# Fitting an antibody Fv to the KH-like domain of Der

The starting design is an antibody Fv modelled against a helix and the adjoining loop of its target, the KH-like domain of the GTPase Der from Psychrobacter sp.

Target sequence: FKVSTNRLTQILEDAVAANPPPMSGGRRIKLRYAHLGGHNPPIIVIHGNQTGSLPKSYQRYLENEFRKVFNLEGTPLKVEFKLNT

Starting design: VH: EVQLQESGPSLVKPSQTLSLTCSVTGDSVTSLAWSWIRKFPGNKLEYMGYIDSGGSTNYHPSLKSRISITRDTSKNQYYLQLNSVTTEDTATYYCARHSGDYWGQGTSVTVSS VL: DIVLTQSPATLSVTPGDSVSLSCRASQSVSNKLHWYQQKSHESPRLLIKYANELMSGIPSRFSGSGSGTDFTLSINSVETEDFGMYFCQQLGEDTRTFGGGTKLEIK

Predicted starting complex, target first:
Amino acid sequence: FKVSTNRLTQILEDAVAANPPPMSGGRRIKLRYAHLGGHNPPIIVIHGNQTGSLPKSYQRYLENEFRKVFNLEGTPLKVEFKLNT
Amino acid sequence: EVQLQESGPSLVKPSQTLSLTCSVTGDSVTSLAWSWIRKFPGNKLEYMGYIDSGGSTNYHPSLKSRISITRDTSKNQYYLQLNSVTTEDTATYYCARHSGDYWGQGTSVTVSS
Amino acid sequence: DIVLTQSPATLSVTPGDSVSLSCRASQSVSNKLHWYQQKSHESPRLLIKYANELMSGIPSRFSGSGSGTDFTLSINSVETEDFGMYFCQQLGEDTRTFGGGTKLEIK
């Protein structure tokens, strides 16, 4: 499983544009970029501000969007979030 | 196939509330964000606002004091309420998936006494 | 708000001509610019997302280019079903805006 940071970030941007993350603390949560963080299973790492405030339902939304694009039904995929403010 | 259909009155009096319904089939109103857009006479488009998958809303700043977007997940519908309408709110109103890939047919609303 | 200026306002052509429609943003939107077509009595139809990504089912005679503030929609060899309104939309900030449109009409 190989994919570029540019493609992962574009998939993230499409997902955010289709369904923006909610406000937290009066500010919109911003997700800045995504990269591959591991293999077997694939781990997608997403960086942004306020990532600790993302609702679990929105985290599941993002996981599902990546699974759809890569057609990984029945294959493990993990998404991890990091704060980089 | 995802389909959206607007419904509501075609005529509303000034100072009243415009209420529109968007019925969604082929997708869930909780899967993505869903928006309302209107087209004024003269072909100007305005993004009015949206409701996201979690039920939070975002509104165009010029409408923020008068607009409400809500949903009913059991009916798979979302709604527009626009308070205190004037003749300047006369437009064709569209519901759309926020990504812009699916639109309703549009409903014409005239605000007139 | 980011203002999108579309030019020309009207473009009169004969089927078979190739055309370019301009959209200019008041500030950079990177690649976050979509193109829509709206024919008479129809809803808007998304043609191109992110400046140059052609949507599924859109004929290959349509293409998009540009980034930052200057964007172009090109139609190679216009067909009769292509006449109508064309709008650009920016997603560079939370408040999305549309351009004023270009009407593509038969000469």

Numbering is sequential along each chain; binder residues are marked VH or VL, and unmarked residues are the target's. VH lies over Ala18 in the helix and Asn19 and Pro20 in the loop, and also reaches Tyr61. VL meets the helix at Asp14 and Ala17. Every structure and effect described here is computed rather than measured.

## The CDRs around the helix and loop

Is VH Y50L with VL N31D predicted to be favourable or unfavourable for binding? Strongly unfavourable. VH Tyr50 packs on Pro20, while VL Asn31 only grazes Gln10. The mutant has no reliable pose. Losing the ring against proline may matter, but the substitutions cannot be separated.

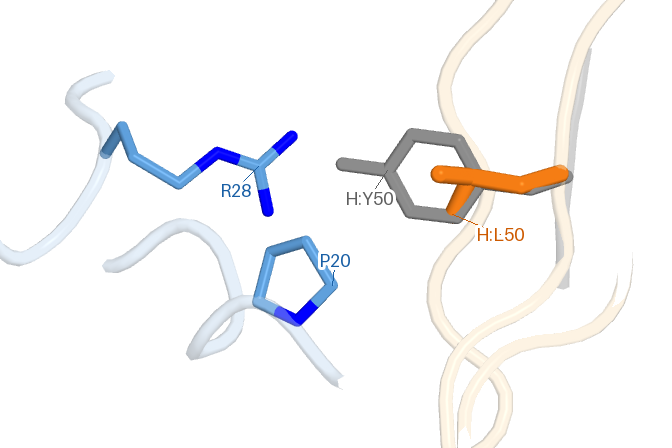
VH Y50L overlaid on the earlier pose near Pro20 and Arg28, with the old side chain gray, the new one orange and target residues blue. The close-ups each come from a single predicted structure, whose polar contacts are dashed; some don't hold up in repeat predictions, and the text doesn't count them.

Do VH L32Y, VH D52W and VL E53N make the binder less effective in the model? Yes, far less. VH Leu32 rests on Ala18 and Tyr61, VH Asp52 skims the loop, and VL Glu53 sits near the like-charged Asp14. The mutant cannot be placed with confidence, perhaps because tryptophan crowds the loop.

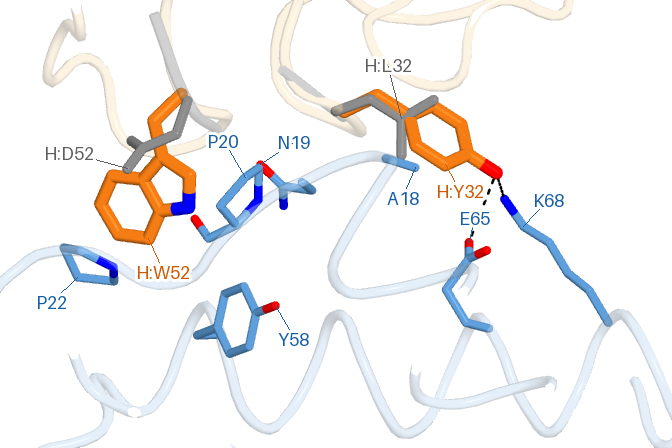
VH D52W and L32Y near Ala18, Asn19, Pro20, Pro22, Glu65 and Lys68.

Is VH S53G predicted to outperform the best design so far? No, it falls far short. VH Ser53, in CDR-H2, hydrogen-bonds to Asn19 through both backbone and side chain. Glycine removes the hydroxyl and adds flexibility, either of which could explain why the pose becomes uncertain.

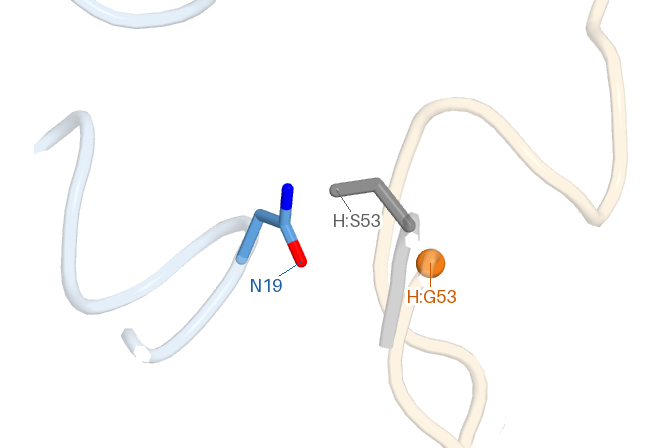
VH S53G beside Asn19.

Would VH A33M, N58Y and S99M hurt the predicted grip? Yes, severely. VH Ala33 makes a backbone-to-backbone hydrogen bond with Ala18, VH Ser99 packs on that same residue, and VH Asn58 brushes Arg28. No dependable pose emerges, suggesting that the methionines may not fit so close to the helix.

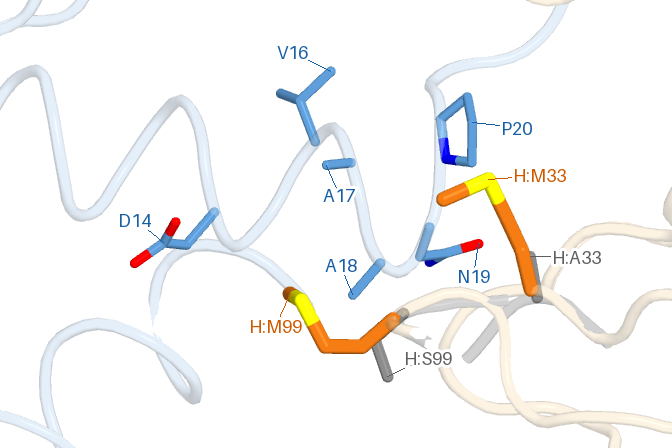
VH A33M and S99M overlaid on the earlier pose, along the target from Asp14 to Pro20.

Do VH L32I, Y50W and S99I leave the predicted affinity intact? No, it drops sharply. All the original residues pack against the target, at Ala18, Tyr61 or Pro20. Branching or added bulk may spoil that fit, but the mutant's placement is too uncertain to say where.

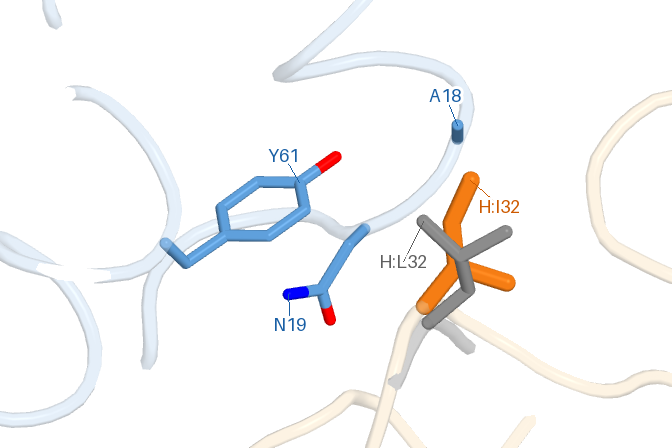
VH L32I overlaid on the earlier pose near Ala18, Asn19 and Tyr61.

Are VH Y50V, VH S53T and VL Y50F favourable for modelled binding? No, highly unfavourable. They remove the ring on Pro20, add a methyl beside Asn19 and delete the hydroxyl that bonds to Asp14, respectively. Any of these could account for the lack of a trustworthy pose.

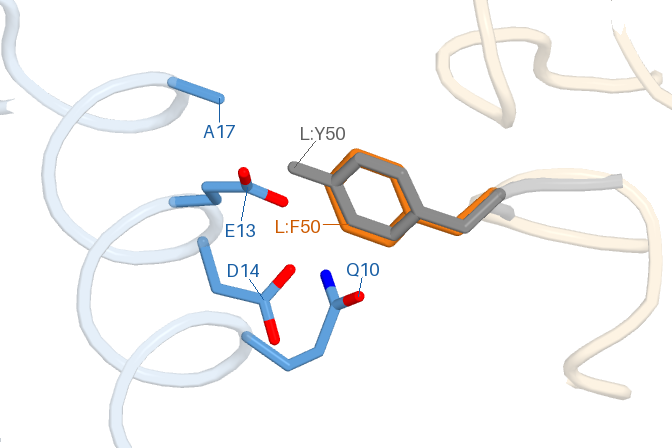
VL Y50F overlaid on the earlier pose near Gln10, Glu13, Asp14 and Ala17.

## The charged edges and CDR-H3

Do VH N58D, VL E53T and VL D94E render the binder less effective in prediction? No, more effective. VH Asp58 turns a glancing contact with Arg28 into a salt bridge, and VL Thr53 removes a negative charge near Asp14. Neither VL Thr53 nor VL Glu94 holds a steady contact here. Better charge matching is the likely reason, and all three substitutions are carried forward.

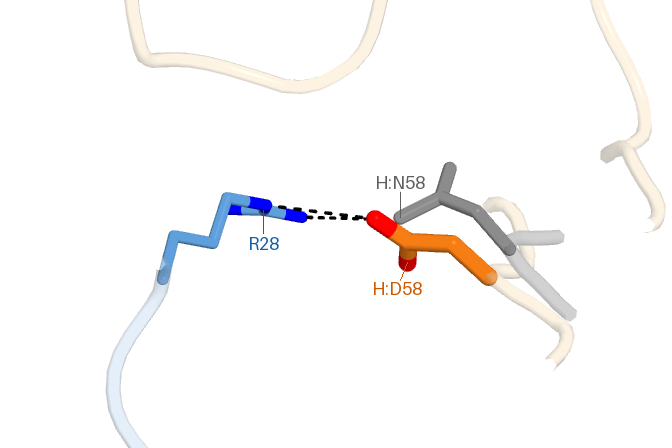
VH N58D beside Arg28.

Does VH L32Y with H98L outperform the best design so far in modelled binding? Yes, and both are kept. VH Tyr32 preserves the packing on Ala18 and Tyr61, extends it to Glu65, and hydrogen-bonds to Glu65 and Lys68. VH Leu98 packs on Pro20 as histidine did. The new contacts point to the tyrosine, though it is not tested alone; its earlier poor showing may reflect the accompanying substitutions.

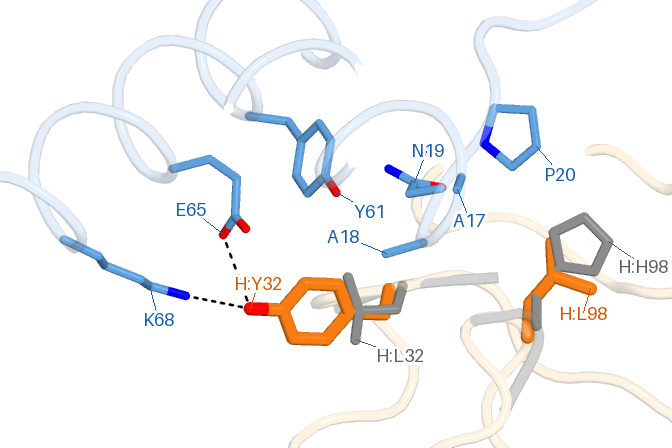
VH L32Y and H98L near Ala18, Pro20, Tyr61, Glu65 and Lys68.

Would VL Y50R hurt the predicted grip? No, it improves it, and this mutant becomes the best design so far. VL Tyr50 by now packs on Glu13 and Asp14 and bonds to the Glu13 backbone. Arginine packs on Gln10 and Glu13 and forms salt bridges with Glu13 and Asp14. A positive charge apparently suits this acidic patch enough to outweigh a lost hydrogen bond between VH Tyr50 and Arg28.

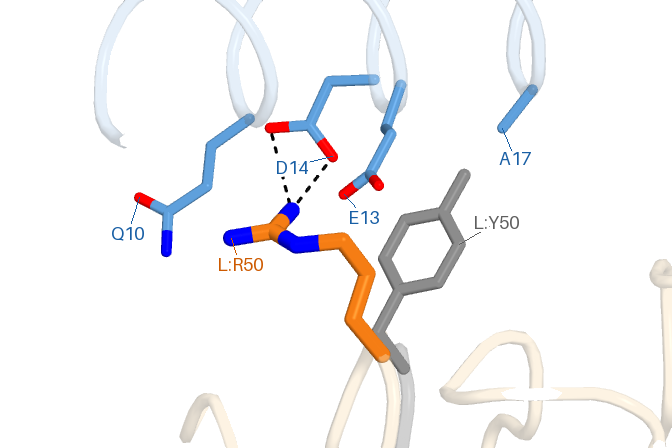
VL Y50R near Gln10, Glu13, Asp14 and Ala17.

Does VH L98V with VL R96G leave the computed affinity intact? No, it falls steeply. VH Val98 still packs on Pro20, and VH Tyr50 regains its bond to Arg28. Glycine, however, cannot replace the hydrogen bond from VL Arg96 to the Ala17 backbone, making that loss the likelier cause.

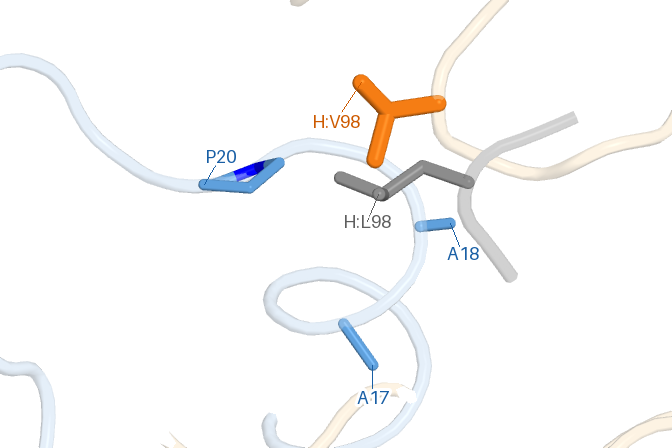
VH L98V near Ala17, Ala18 and Pro20.

## CDR-H1 and CDR-H2 against the loop

Is VH A33F expected to favour binding? No, it is very unfavourable. VH Ala33 packs on Asn19 while its backbone bonds to that of Ala18. Phenylalanine alone leaves the pose unresolved. As with methionine earlier, a large side chain probably prevents this close approach.

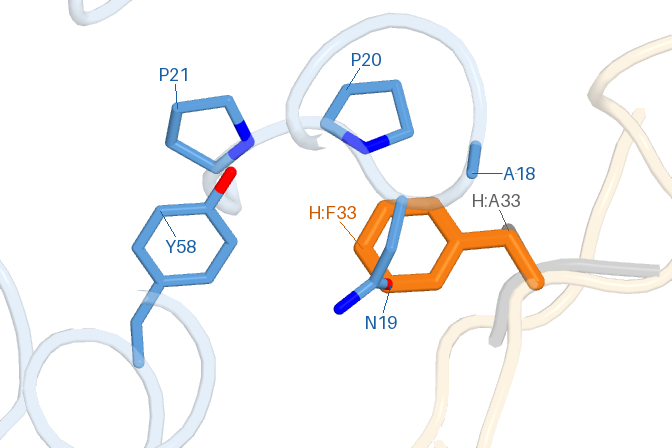
VH A33F overlaid on the earlier pose near Ala18, Asn19, Pro20 and Pro21.

Do VH S53I, S56A and S99K reduce predicted binding? Yes, greatly. The serines respectively bond to Asn19, graze Pro22 and pack on Ala18. The mutant has no convincing pose. Isoleucine lacks the hydroxyl and lysine brings bulk and charge, so either could be responsible.

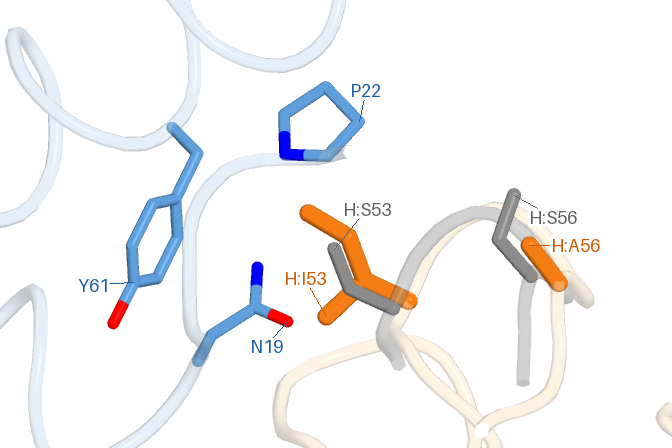
VH S53I and S56A near Asn19, Pro22 and Tyr61.

Is VH D52L with D58E predicted to beat the best design so far? No, it does much worse. VH Asp52 lies lightly against the loop, and VH Asp58 pairs with Arg28. Glutamate keeps the charge while leucine removes a polar group, but without a credible pose the cause remains open.

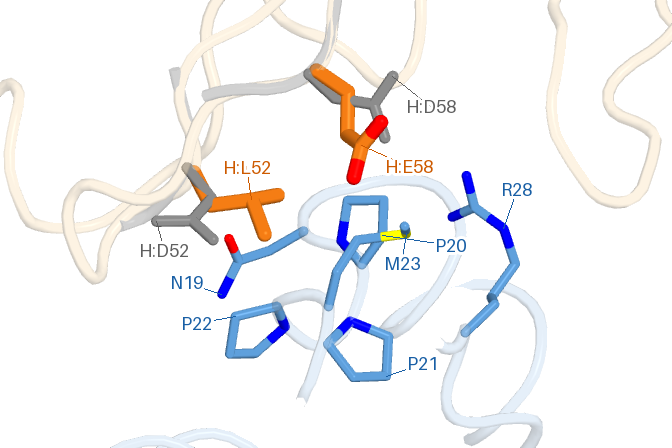
VH D52L and D58E overlaid on the earlier pose near Asn19 to Met23 and Arg28.

## Contacts across the binding face

Would VH S31Q, Y32F and D52H weaken the modelled grip? Yes. VH Gln31, like the serine, makes only faint contacts. VH His52 gains packing on Pro20 and Pro22 and a bond to the Pro20 backbone. VH Phe32 keeps Ala18 and Tyr61 but loses Glu65 and Lys68, so the missing hydroxyl plausibly outweighs those gains.

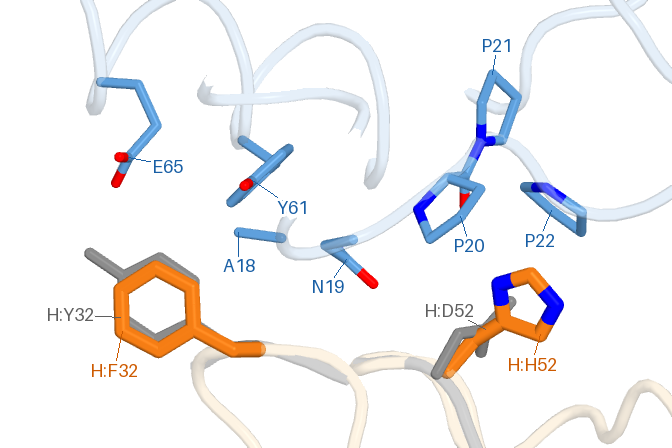
VH Y32F and D52H near Ala18, Pro20, Pro22, Tyr61 and Glu65.

Do VH G54I, D58Y and L98N leave the predicted affinity intact? Yes, it is about the same, and the mutant is not adopted. VH Ile54 newly brushes Ser57, VH Tyr58 gives up the Arg28 salt bridge, and VH Asn98 trades Pro20 packing for a bond to the Ala17 backbone. Gains may offset losses, or that salt bridge may contribute little.

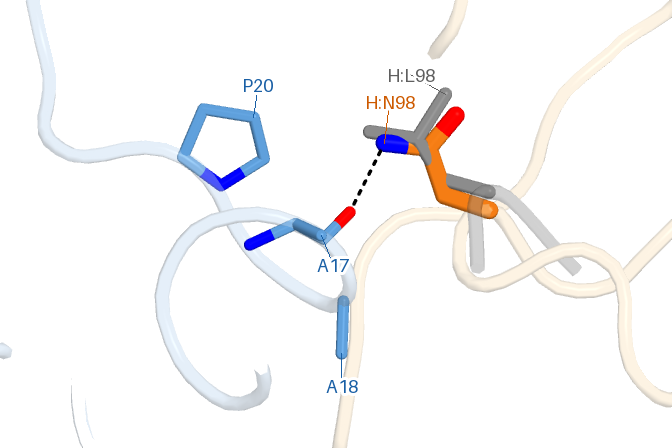
VH L98N near Ala17, Ala18 and Pro20.

Are VH Y32L, VH S56D and VL R50Y favourable for predicted binding? No, strongly unfavourable. The pose shifts, and VH Leu32 retains only Tyr61. VL Tyr50 offers hydrogen bonds in place of the salt bridges to Glu13 and Asp14, while VH Asp56 grazes Pro22 as serine did. The two reversions probably explain the decline.

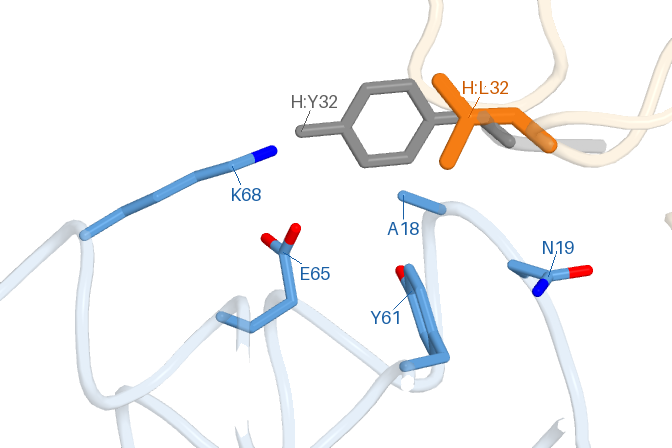
VH Y32L near Ala18, Tyr61, Glu65 and Lys68.

Do VH Y32L, D58Y and L98H make the binder less effective in the model? Yes. VH Leu32 again holds only Tyr61, and VH Tyr58 loses the Arg28 salt bridge, although VH His98 packs on both Ala18 and Pro20. Since D58Y also appears in a neutral mutant, losing VH Tyr32 is the stronger suspect.

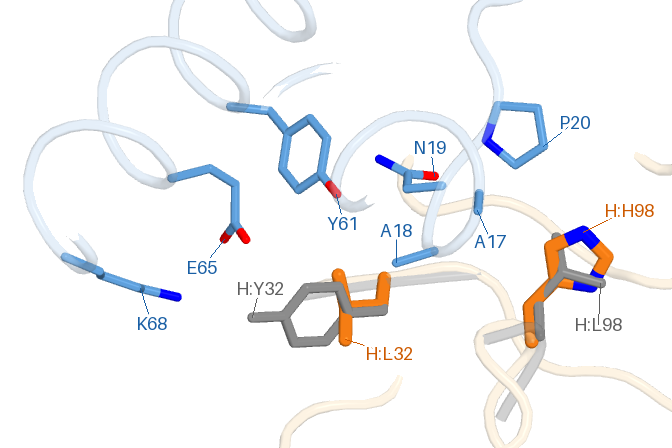
VH Y32L and L98H near Ala18, Pro20, Tyr61, Glu65 and Lys68.

## The whole interface

The best design overall carries VH L32Y, N58D and H98L with VL Y50R, E53T and D94E. Its interface is confidently modelled, and it is predicted to bind far better than the start.

Final design: VH: EVQLQESGPSLVKPSQTLSLTCSVTGDSVTSYAWSWIRKFPGNKLEYMGYIDSGGSTDYHPSLKSRISITRDTSKNQYYLQLNSVTTEDTATYYCARLSGDYWGQGTSVTVSS VL: DIVLTQSPATLSVTPGDSVSLSCRASQSVSNKLHWYQQKSHESPRLLIKRANTLMSGIPSRFSGSGSGTDFTLSINSVETEDFGMYFCQQLGEETRTFGGGTKLEIK

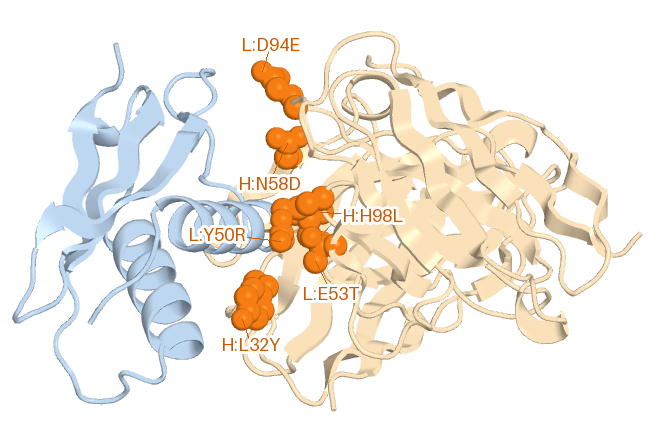
The final complex, with the target pale blue, the binder pale orange and side chains that differ from the start as orange spheres.

The predictions favour a close-fitting centre with complementary polar edges. At the centre, they favour a small VH Ala33 against Ala18 and VH Ser53 bonding to Asn19, both supported by single substitutions. Evidence from combined substitutions also supports keeping VH Tyr50 on Pro20, VH Ser99 on Ala18 and VL Arg96 at the Ala17 backbone. VH Leu98 packs on Pro20, though that position may accept a polar alternative.

At the edges, the predictions favour tyrosine at VH 32, with its ring on Tyr61 and its hydroxyl toward Glu65 and Lys68. The acidic Glu13 and Asp14 suit VL Arg50, with VL Lys49 also pairing with Asp14 and a neutral residue at VL 53. Arg28 pairs with VH Asp58 and, in the final model, VL Glu94, though the need for these salt bridges is less certain. The changes to avoid are added bulk at VH 33 or 99, loss of the hydroxyl at VH 32 or 53, loss of arginine at VL 50 or 96, and negative charge beside Asp14.